# Editing a nanobody against a STAS domain-containing protein

The target is a STAS domain-containing protein from Gammaproteobacteria.

Target sequence: MSISSDLNNNALVIHIEEEFNFHCQAEFRQAYEEKIQSDTSGITIDFLRTRYIDSASLGMMLILREYVGKHCQAQENRIELVNCTRDVIEILRVTNFEKLFLLK

Starting nanobody, numbered sequentially along the chain: QVQLVESGGGLVQAGGSLRLSCGASGTISGIILMGWYRQASGKQRELVASIFFFGLIEYADSVKGRFTISRDNAKNTVYLQMNSLKPEDTAVYYCKAVTLRSARPRRYWGQGTQVTVSS

Folding the sequences together gives this model.
């Protein structure tokens, strides 16, 4: 239940936990809002430890996309999603998130 | 579990307009996205427009500025307003819904409605 983030060389990486659901809302918001600076130029969401996402977590990702577009140099359409499992990728694809984020 | 019923197709002259409707029924809790796809004869089914129930809307480039997707939450219905129709818009238009429950996505399709645009 612990979302963390690291900002290095103007690139933010947000590390999601095993379950990315509604209960993560405050932690997820805090992880990027505390660290994004006006010169932040890259945003990555790391799903390495993530087994489970739901509709609330998809909504939270869209809120991050909007925040990035308003607050920093990173482009909202170039937020990277990394280390997704096959199940997470399936959800992202059937919901057309691959048009809004970069699946790596 | 989800049934989708399209309506509003038909024959129209180039430059004309049509409004498609898609009503969802059944176990509709958990729908997170609805949208329209089309398939012209001999071609692959392609996205036309989608509306995410959190408010995000996507359009295919070929229809931007001409087509508008909208949603009536109270009736679980999405609409596609198609203006300035061209012969290349001729296709069967399918409604799609996606549910997500307990991280299990499911796709549902309607049976399709024919749109024919004459020159």
């Amino acid at each position: 239940m612990s979302i963390s983030s690291d900002l290095n060389n103007n690139a933010l990486v947000i590390h999601i936990e095993e379950e990315f659901n509604f209960h993560c809302q405050a932690e997820f918001r805090q992880a990027y809002e505390e660290k994004i600076q006006s010169d932040t130029s890259g945003i990555t969401i790391d799903f390495l430890r993530t087994r489970y996402i739901d509709s609330a977590s998809l909504g939270m990702m869209l809120i991050l996309r909007e925040y990035v577009g308003k607050h920093c140099q990173a482009q909202e359409n170039r937020i990277e999603l990394v280390n997704c499992t096959r199940d997470v990728i399936e959800i992202l694809r059937v919901t057309n998130f691959e048009k809004l984020f970069l699946l790596k | 579990q989800v049934q989708l019923v399209e309506s509003g197709g038909g024959l129209v002259q180039a430059g004309g307009s049509l409004r498609l409707s898609c009503g969802a029924s059944g176990t509709i809790s958990g729908i997170i996205l609805m949208g329209w796809y089309r398939q012209a004869s001999g071609k692959q089914r392609e996205l036309v427009a989608s509306i995410f129930f959190f408010g995000l809307i996507e359009y295919a480039d070929s229809v931007k500025g001409r087509f508008t997707i909208s949603r009536d939450n109270a009736k679980n219905t999405v609409y596609l307003q198609m203006n300035s129709l061209k012969p290349e818009d001729t296709a069967v238009y399918y409604c799609k819904a996606v549910t997500l429950r307990s991280a299990r996505p499911r796709r549902y399709w309607g049976q399709g409605t024919q749109v024919t645009v004459s020159s």

Every structure and outcome here comes from a computer prediction, and none from a laboratory measurement.

## Round 1: Arg107Leu

In the starting design, our first template, CDR3 residue Arg107 forms a salt bridge with the target's Glu90 and rests against its Val94. What does Arg107Leu do?

Prediction: The modelled interface is about as good as before, and the template stays. Leucine gives up the salt bridge but keeps the Val94 contact, suggesting that the charge pair contributes little.

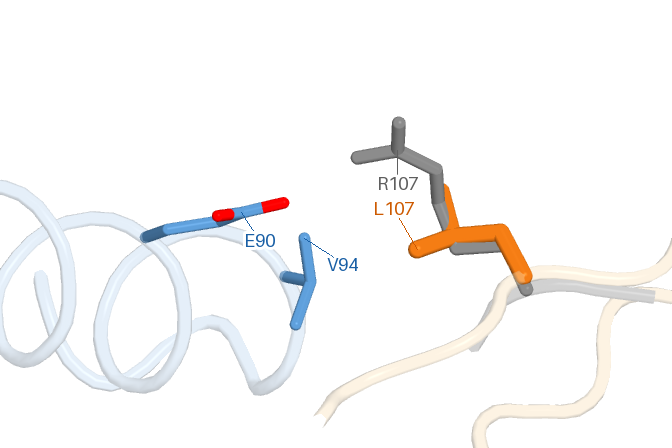
Arg107Leu beside target Glu90 and Val94, with the old side chain gray, the new one orange and target residues blue. Throughout, dashed lines are the polar contacts of just the one model drawn; the text counts only contacts that most of the models share.

## Round 2: Leu56Tyr

Leu56 in the binder's CDR2 lies against the target's Leu62 and Leu100. How does Leu56Tyr fare?

Prediction: Predicted affinity increases, and this design becomes the template. Tyrosine meets the same leucines, and its broad ring may cover them more fully. Elsewhere, binder Ile32 shifts from target Thr95 to Ser55, binder Phe52 loses target Leu62, and binder Leu100 loses target Ser55.

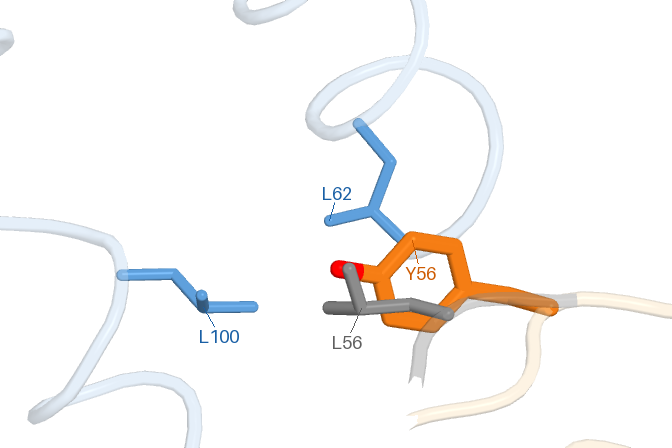
Leu56Tyr with target Leu62 and Leu100.

## Round 3: Phe52Thr/Phe54Trp

In CDR2, Phe52 contacts the target's Thr95 and Phe97, while Phe54 covers its Leu58, Gly59 and Leu62. What follows from Phe52Thr/Phe54Trp?

Prediction: The design is predicted to bind far worse, with no reliable placement on the target. Threonine may leave a hydrophobic gap, or tryptophan may crowd the target helix; the pair cannot tell us which.

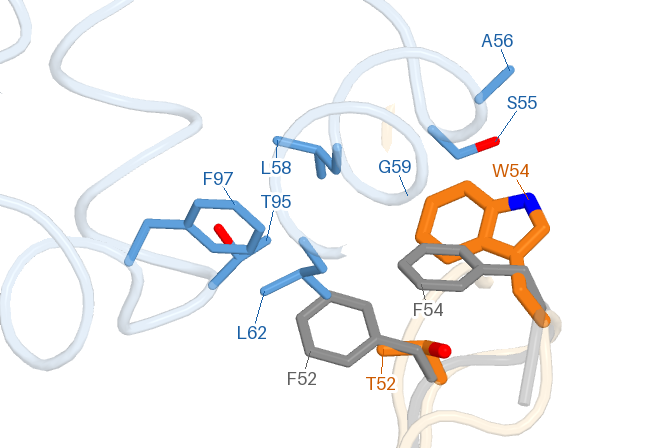
Phe52Thr/Phe54Trp laid onto the template's pose, near target Leu58, Gly59, Leu62, Thr95 and Phe97.

## Round 4: Phe54Thr/Ala103Ile

Binder Phe54 lies over target Leu58, Gly59 and Leu62, and Ala103 in CDR3 touches target Tyr52. What is the effect of Phe54Thr/Ala103Ile?

Prediction: The modelled interface deteriorates. Thr54 only grazes Gly59 and Leu62, while Ile103 keeps Tyr52 and reaches target Asp87. Binder Phe52 and Phe53 pick up target Leu62 and Ser55, respectively, and binder Tyr56 hydrogen-bonds to target Arg65. These gains may not repay the lost ring, though isoleucine could also be at fault.

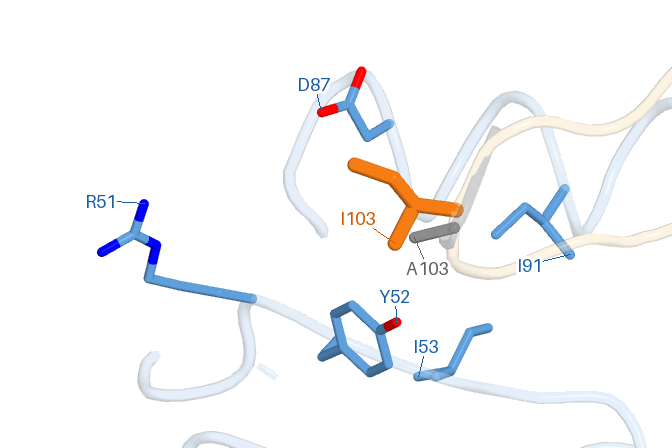
Ala103Ile with target Tyr52, Ile53, Asp87 and Ile91.

## Round 5: Phe52Leu/Leu100Thr

Binder Phe52 sits against target Thr95 and Phe97, and Leu100 in CDR3 against target Asp54 and Ile91. Where does Phe52Leu/Leu100Thr lead?

Prediction: Predicted affinity decreases sharply, and the binder's position becomes uncertain. Both edits shrink hydrophobic side chains, plausibly weakening the grip of two loops, but their effects are not separated here.

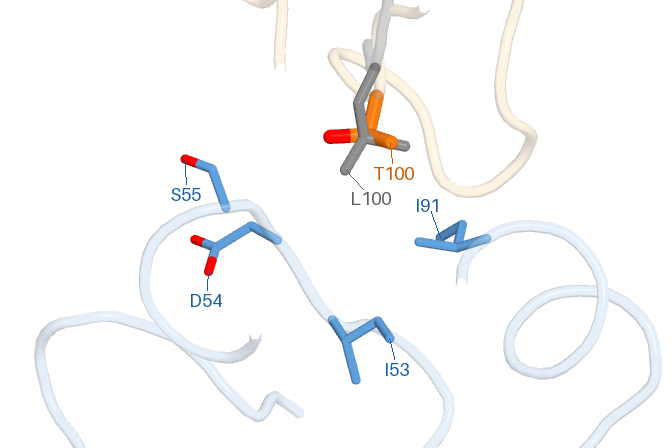
Leu100Thr with target Ile53, Asp54, Ser55 and Ile91.

## Round 6: Arg107Phe

In the present template, binder Arg107 only brushes target Val94. What happens with Arg107Phe?

Prediction: The edit is computed to be highly unfavorable, leaving no dependable model of the complex. Leucine was tolerated here in the starting design, so lost charge is an unlikely explanation. A rigid, bulky ring may fit poorly or disturb CDR3.

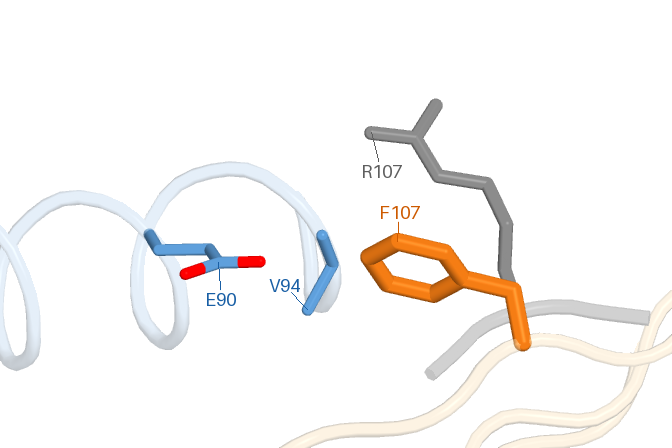
Arg107Phe with target Glu90 and Val94.

## Round 7: Phe52Val/Arg107Tyr

Binder Phe52 meets target Thr95 and Phe97, and binder Arg107 skims target Val94. How does Phe52Val/Arg107Tyr compare with the template?

Prediction: It is expected to hurt badly, and no convincing binding arrangement emerges. Tyrosine may repeat phenylalanine's difficulty at 107, and valine may underfill the space at 52. Either or both could be responsible.

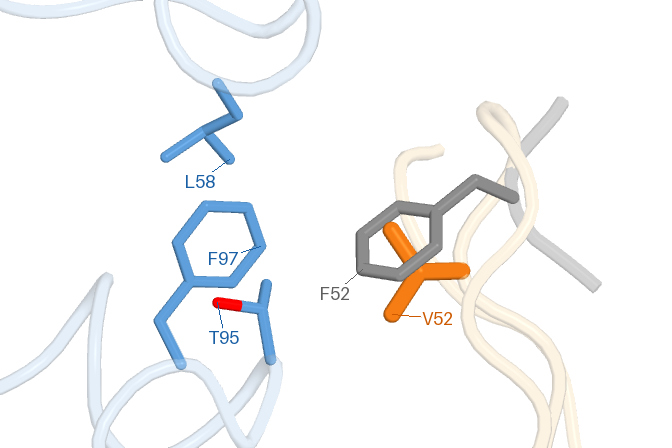
Phe52Val with target Leu58, Thr95 and Phe97.

## Round 8: Ala103Asp/Arg107Lys

In CDR3, Ala103 rests on target Tyr52 and Arg107 makes slight contact with target Val94. What comes of Ala103Asp/Arg107Lys?

Prediction: This variant is predicted to bind worse. Asp103 still meets Tyr52, and Lys107 settles against Val94, so the contacts do not explain the decline. One possibility is that the new negative charge sits uncomfortably near target Asp54.

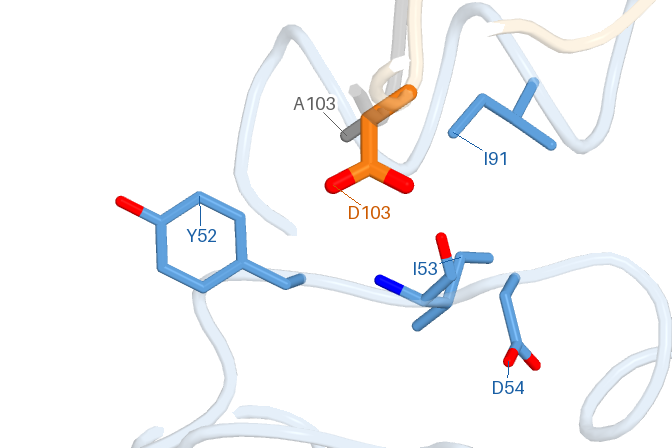
Ala103Asp with target Tyr52, Ile53, Asp54 and Ile91.

## Round 9: Leu100Thr

Binder Leu100 reaches target Asp54 and Ile91. What does Leu100Thr do on its own?

Prediction: The modelled interface deteriorates severely, and the binder cannot be placed with confidence. Short, polar threonine probably fails to replace leucine's hydrophobic contact with Ile91. This edit alone could account for round 5, which therefore says little about leucine at 52.

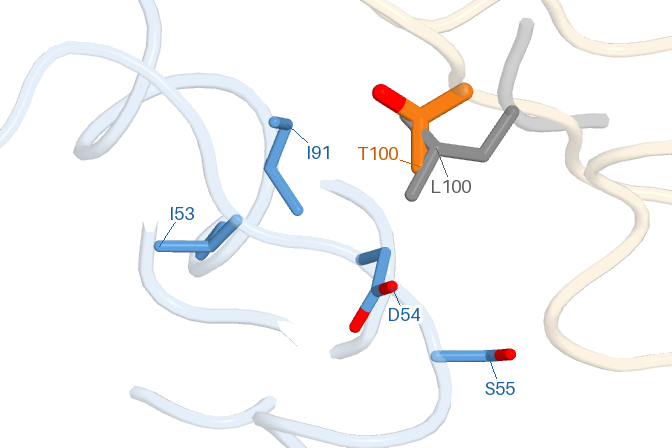
Leu100Thr near target Ile53, Asp54, Ser55 and Ile91.

## Round 10: Lys96Trp/Pro105Tyr

In CDR3, Lys96 donates a hydrogen bond to the backbone of target Val94, and Pro105 lies against target Glu90, Ile91 and Val94. What is the result of Lys96Trp/Pro105Tyr?

Prediction: Predicted affinity decreases. Trp96 touches Val94 without the hydrogen bond, and Tyr105 keeps Glu90 and Val94 but loses Ile91. Either loss might matter, and the extra aromatic surface apparently does not compensate.

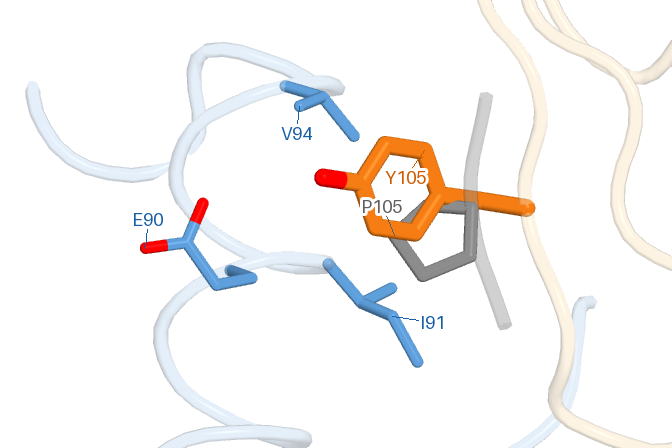
Pro105Tyr with target Glu90, Ile91 and Val94.

## Round 11: Leu33Val/Tyr56Ile

Leu33 in CDR1 contacts target Thr95, while binder Tyr56 spans target Leu62 and Leu100. How does Leu33Val/Tyr56Ile turn out?

Prediction: The pair is computed to be unfavorable. Val33 retains Thr95, but Ile56 no longer reaches target Leu100. Among other shifts, binder Phe54 loses target Leu58 and binder Pro105 loses target Glu90. Reduced coverage at 56 would fit round 2, although Leu33Val may contribute.

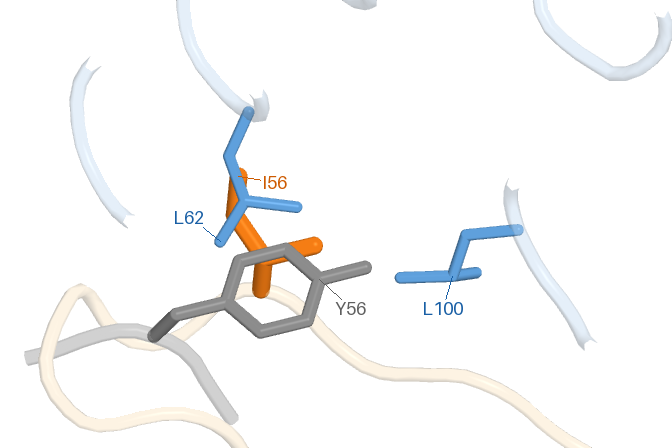
Tyr56Ile with target Leu62 and Leu100.

## Round 12: Ala103Gly/Arg107Gln

Binder Ala103 touches target Tyr52, and binder Arg107 just reaches target Val94. What does Ala103Gly/Arg107Gln bring?

Prediction: The design is predicted to bind better and becomes the template. Gly103 lightly brushes target Tyr52, Ile53 and Ile91, while Gln107 rests more fully on Val94. Glycine may let the loop settle, and slim, neutral glutamine may suit its site. Neither can take sole credit, and lysine made the same Val94 contact in round 8.

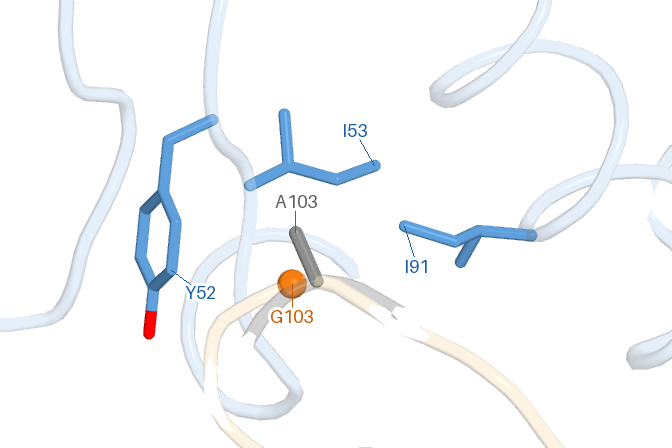
Ala103Gly with target Tyr52, Ile53 and Ile91.

## Round 13: Ser50Ile

Ser50 in CDR2 makes only glancing contact with target Asn96. What does Ser50Ile change?

Prediction: Predicted affinity is essentially unchanged, so serine stays. Isoleucine merely grazes target Thr95 and Asn96, probably burying too little surface to matter.

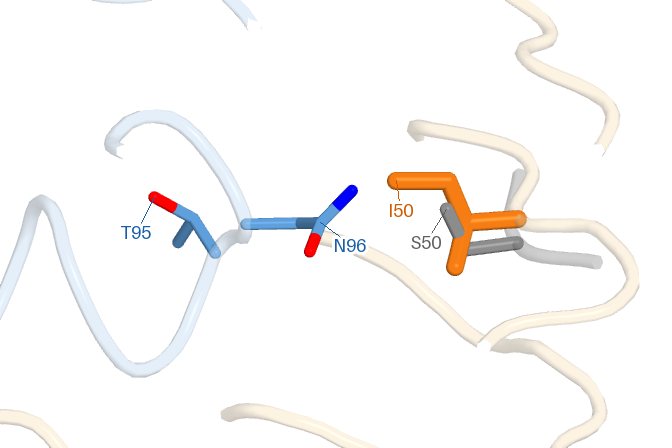
Ser50Ile with target Thr95 and Asn96.

## Round 14: Leu100Pro

Binder Leu100 still lies against target Asp54 and Ile91. What is the outcome of Leu100Pro?

Prediction: The variant is predicted to bind much worse, and its docking is unreliable. Proline is nonpolar, but it lacks leucine's reach and constrains the backbone, so it may both lose the contact and distort CDR3.

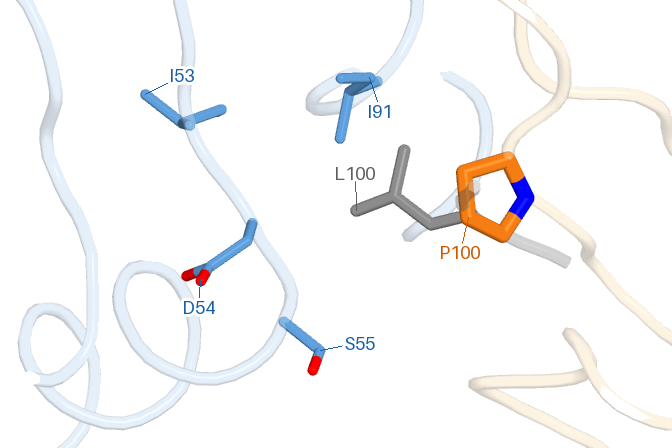
Leu100Pro with target Ile53, Asp54, Ser55 and Ile91.

## Round 15: Pro105Val

Binder Pro105 now contacts target Glu90 and Ile91. How does Pro105Val perform?

Prediction: The edit is computed to be roughly neutral, and the template is kept. Valine preserves these contacts and adds target Val94. A compact nonpolar side chain seems sufficient here, with no need for proline's ring.

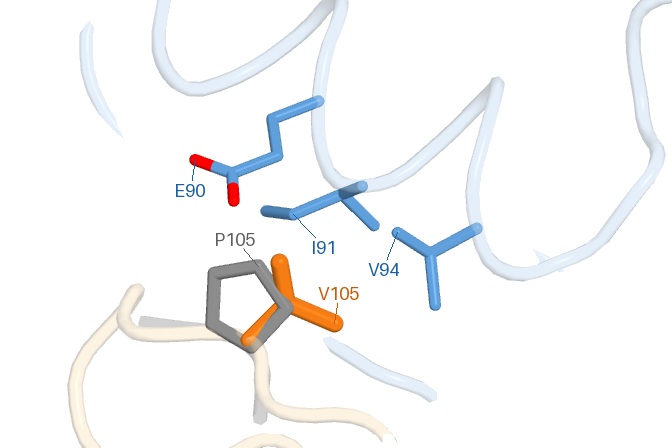
Pro105Val with target Glu90, Ile91 and Val94.

## Round 16: Glu58Ile

Glu58 in CDR2 sits at the fringe of target Asn96, Lys99 and Leu100. What follows from Glu58Ile?

Prediction: The modelled interface improves, and the edit enters the template. Isoleucine fits against target Asn96 and Leu100, although binder Phe54 loses target Leu58. Glutamate had no salt bridge with Lys99, so a nonpolar side chain probably makes a better neighbor for the target leucine at little cost.

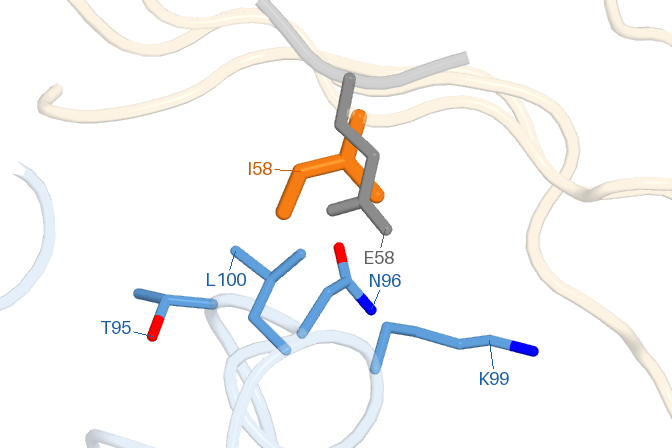
Glu58Ile with target Thr95, Asn96, Lys99 and Leu100.

## Round 17: Leu100Val

With binder Leu100 against target Asp54 and Ile91, what does Leu100Val do?

Prediction: It is expected to hurt. Valine holds Ile91 but loses Asp54. The setback is milder than with threonine or proline, suggesting that the site rewards both a nonpolar side chain and leucine's length.

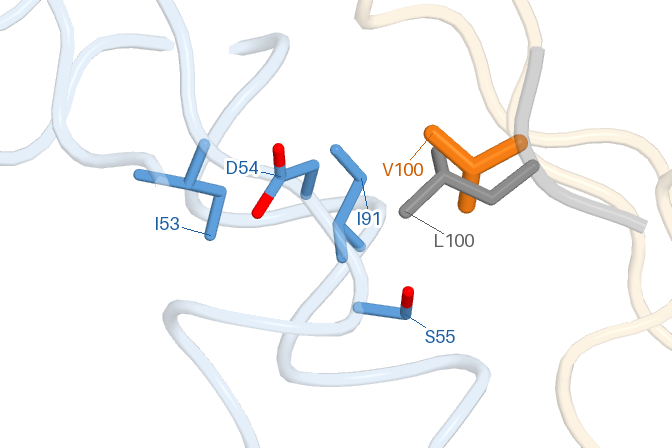
Leu100Val with target Ile53, Asp54, Ser55 and Ile91.

## Round 18: Ile58Leu

Binder Ile58 leans on target Asn96 and Leu100. What difference does Ile58Leu make?

Prediction: The design is predicted to bind about equally well, and isoleucine is retained. Leucine only skims target Asn96, Lys99 and Leu100, while binder Phe54 regains target Leu58. Replacing glutamate with something nonpolar may matter more here than the exact shape.

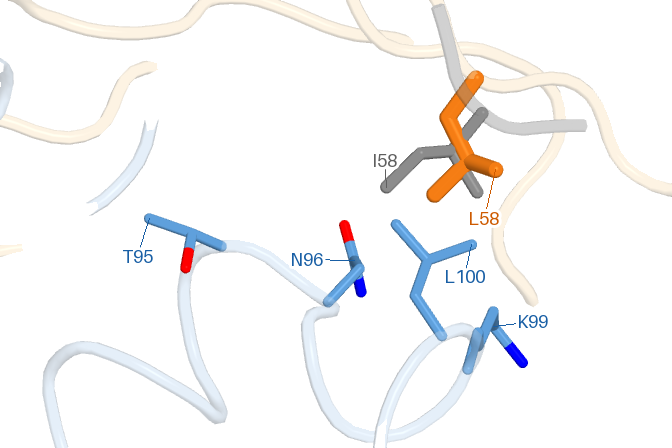
Ile58Leu with target Thr95, Asn96, Lys99 and Leu100.

## Round 19: Phe52Gln

Binder Phe52 is set against target Thr95 and Phe97. How does Phe52Gln fare?

Prediction: Predicted affinity decreases, and phenylalanine stays. Glutamine hydrogen-bonds to the backbone of Thr95 but loses Phe97, while binder Pro105 regains target Val94. The new bond apparently cannot replace a ring on this hydrophobic patch.

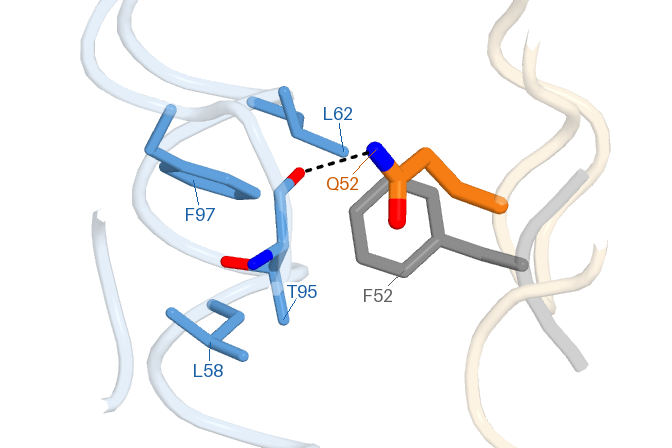
Phe52Gln with target Leu58, Leu62, Thr95 and Phe97.

## The resulting design

The best design overall is the template from round 16, carrying Leu56Tyr/Glu58Ile/Ala103Gly/Arg107Gln. Its interface is modelled with confidence, and it is predicted to bind far better than the starting nanobody.

Final sequence: QVQLVESGGGLVQAGGSLRLSCGASGTISGIILMGWYRQASGKQRELVASIFFFGYIIYADSVKGRFTISRDNAKNTVYLQMNSLKPEDTAVYYCKAVTLRSGRPRQYWGQGTQVTVSS

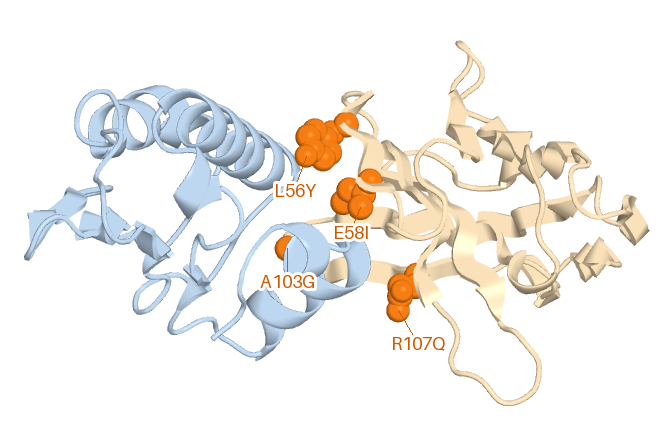
The whole final complex, with the target pale blue, the binder pale orange and the side chains that differ from the start as orange spheres.

## What this target wants from a binder

The predictions favor hydrophobic coverage of the target's helices. In CDR2, that means phenylalanine at 52 against target Thr95 and Phe97, tyrosine at 56 across target Leu62 and Leu100, and isoleucine or leucine at 58. Phenylalanine at 54, over target Gly59 and Leu62, also looks worth keeping, though it was only changed alongside other residues.

In CDR3, the predictions favor leucine at 100 against target Asp54 and Ile91, a compact proline or valine at 105, and glycine at 103 paired with glutamine at 107. In the final model, binder Lys96 hydrogen-bonds to the backbone of target Val94, and framework Tyr37 to target Asn96, though neither bond was tested alone.

The predictions argue against shortening binder Leu100, trading the ring at 52 for a polar group, or placing an aromatic ring at 107. An added contact alone does not promise higher predicted affinity: the side chain must also suit its site in size and polarity.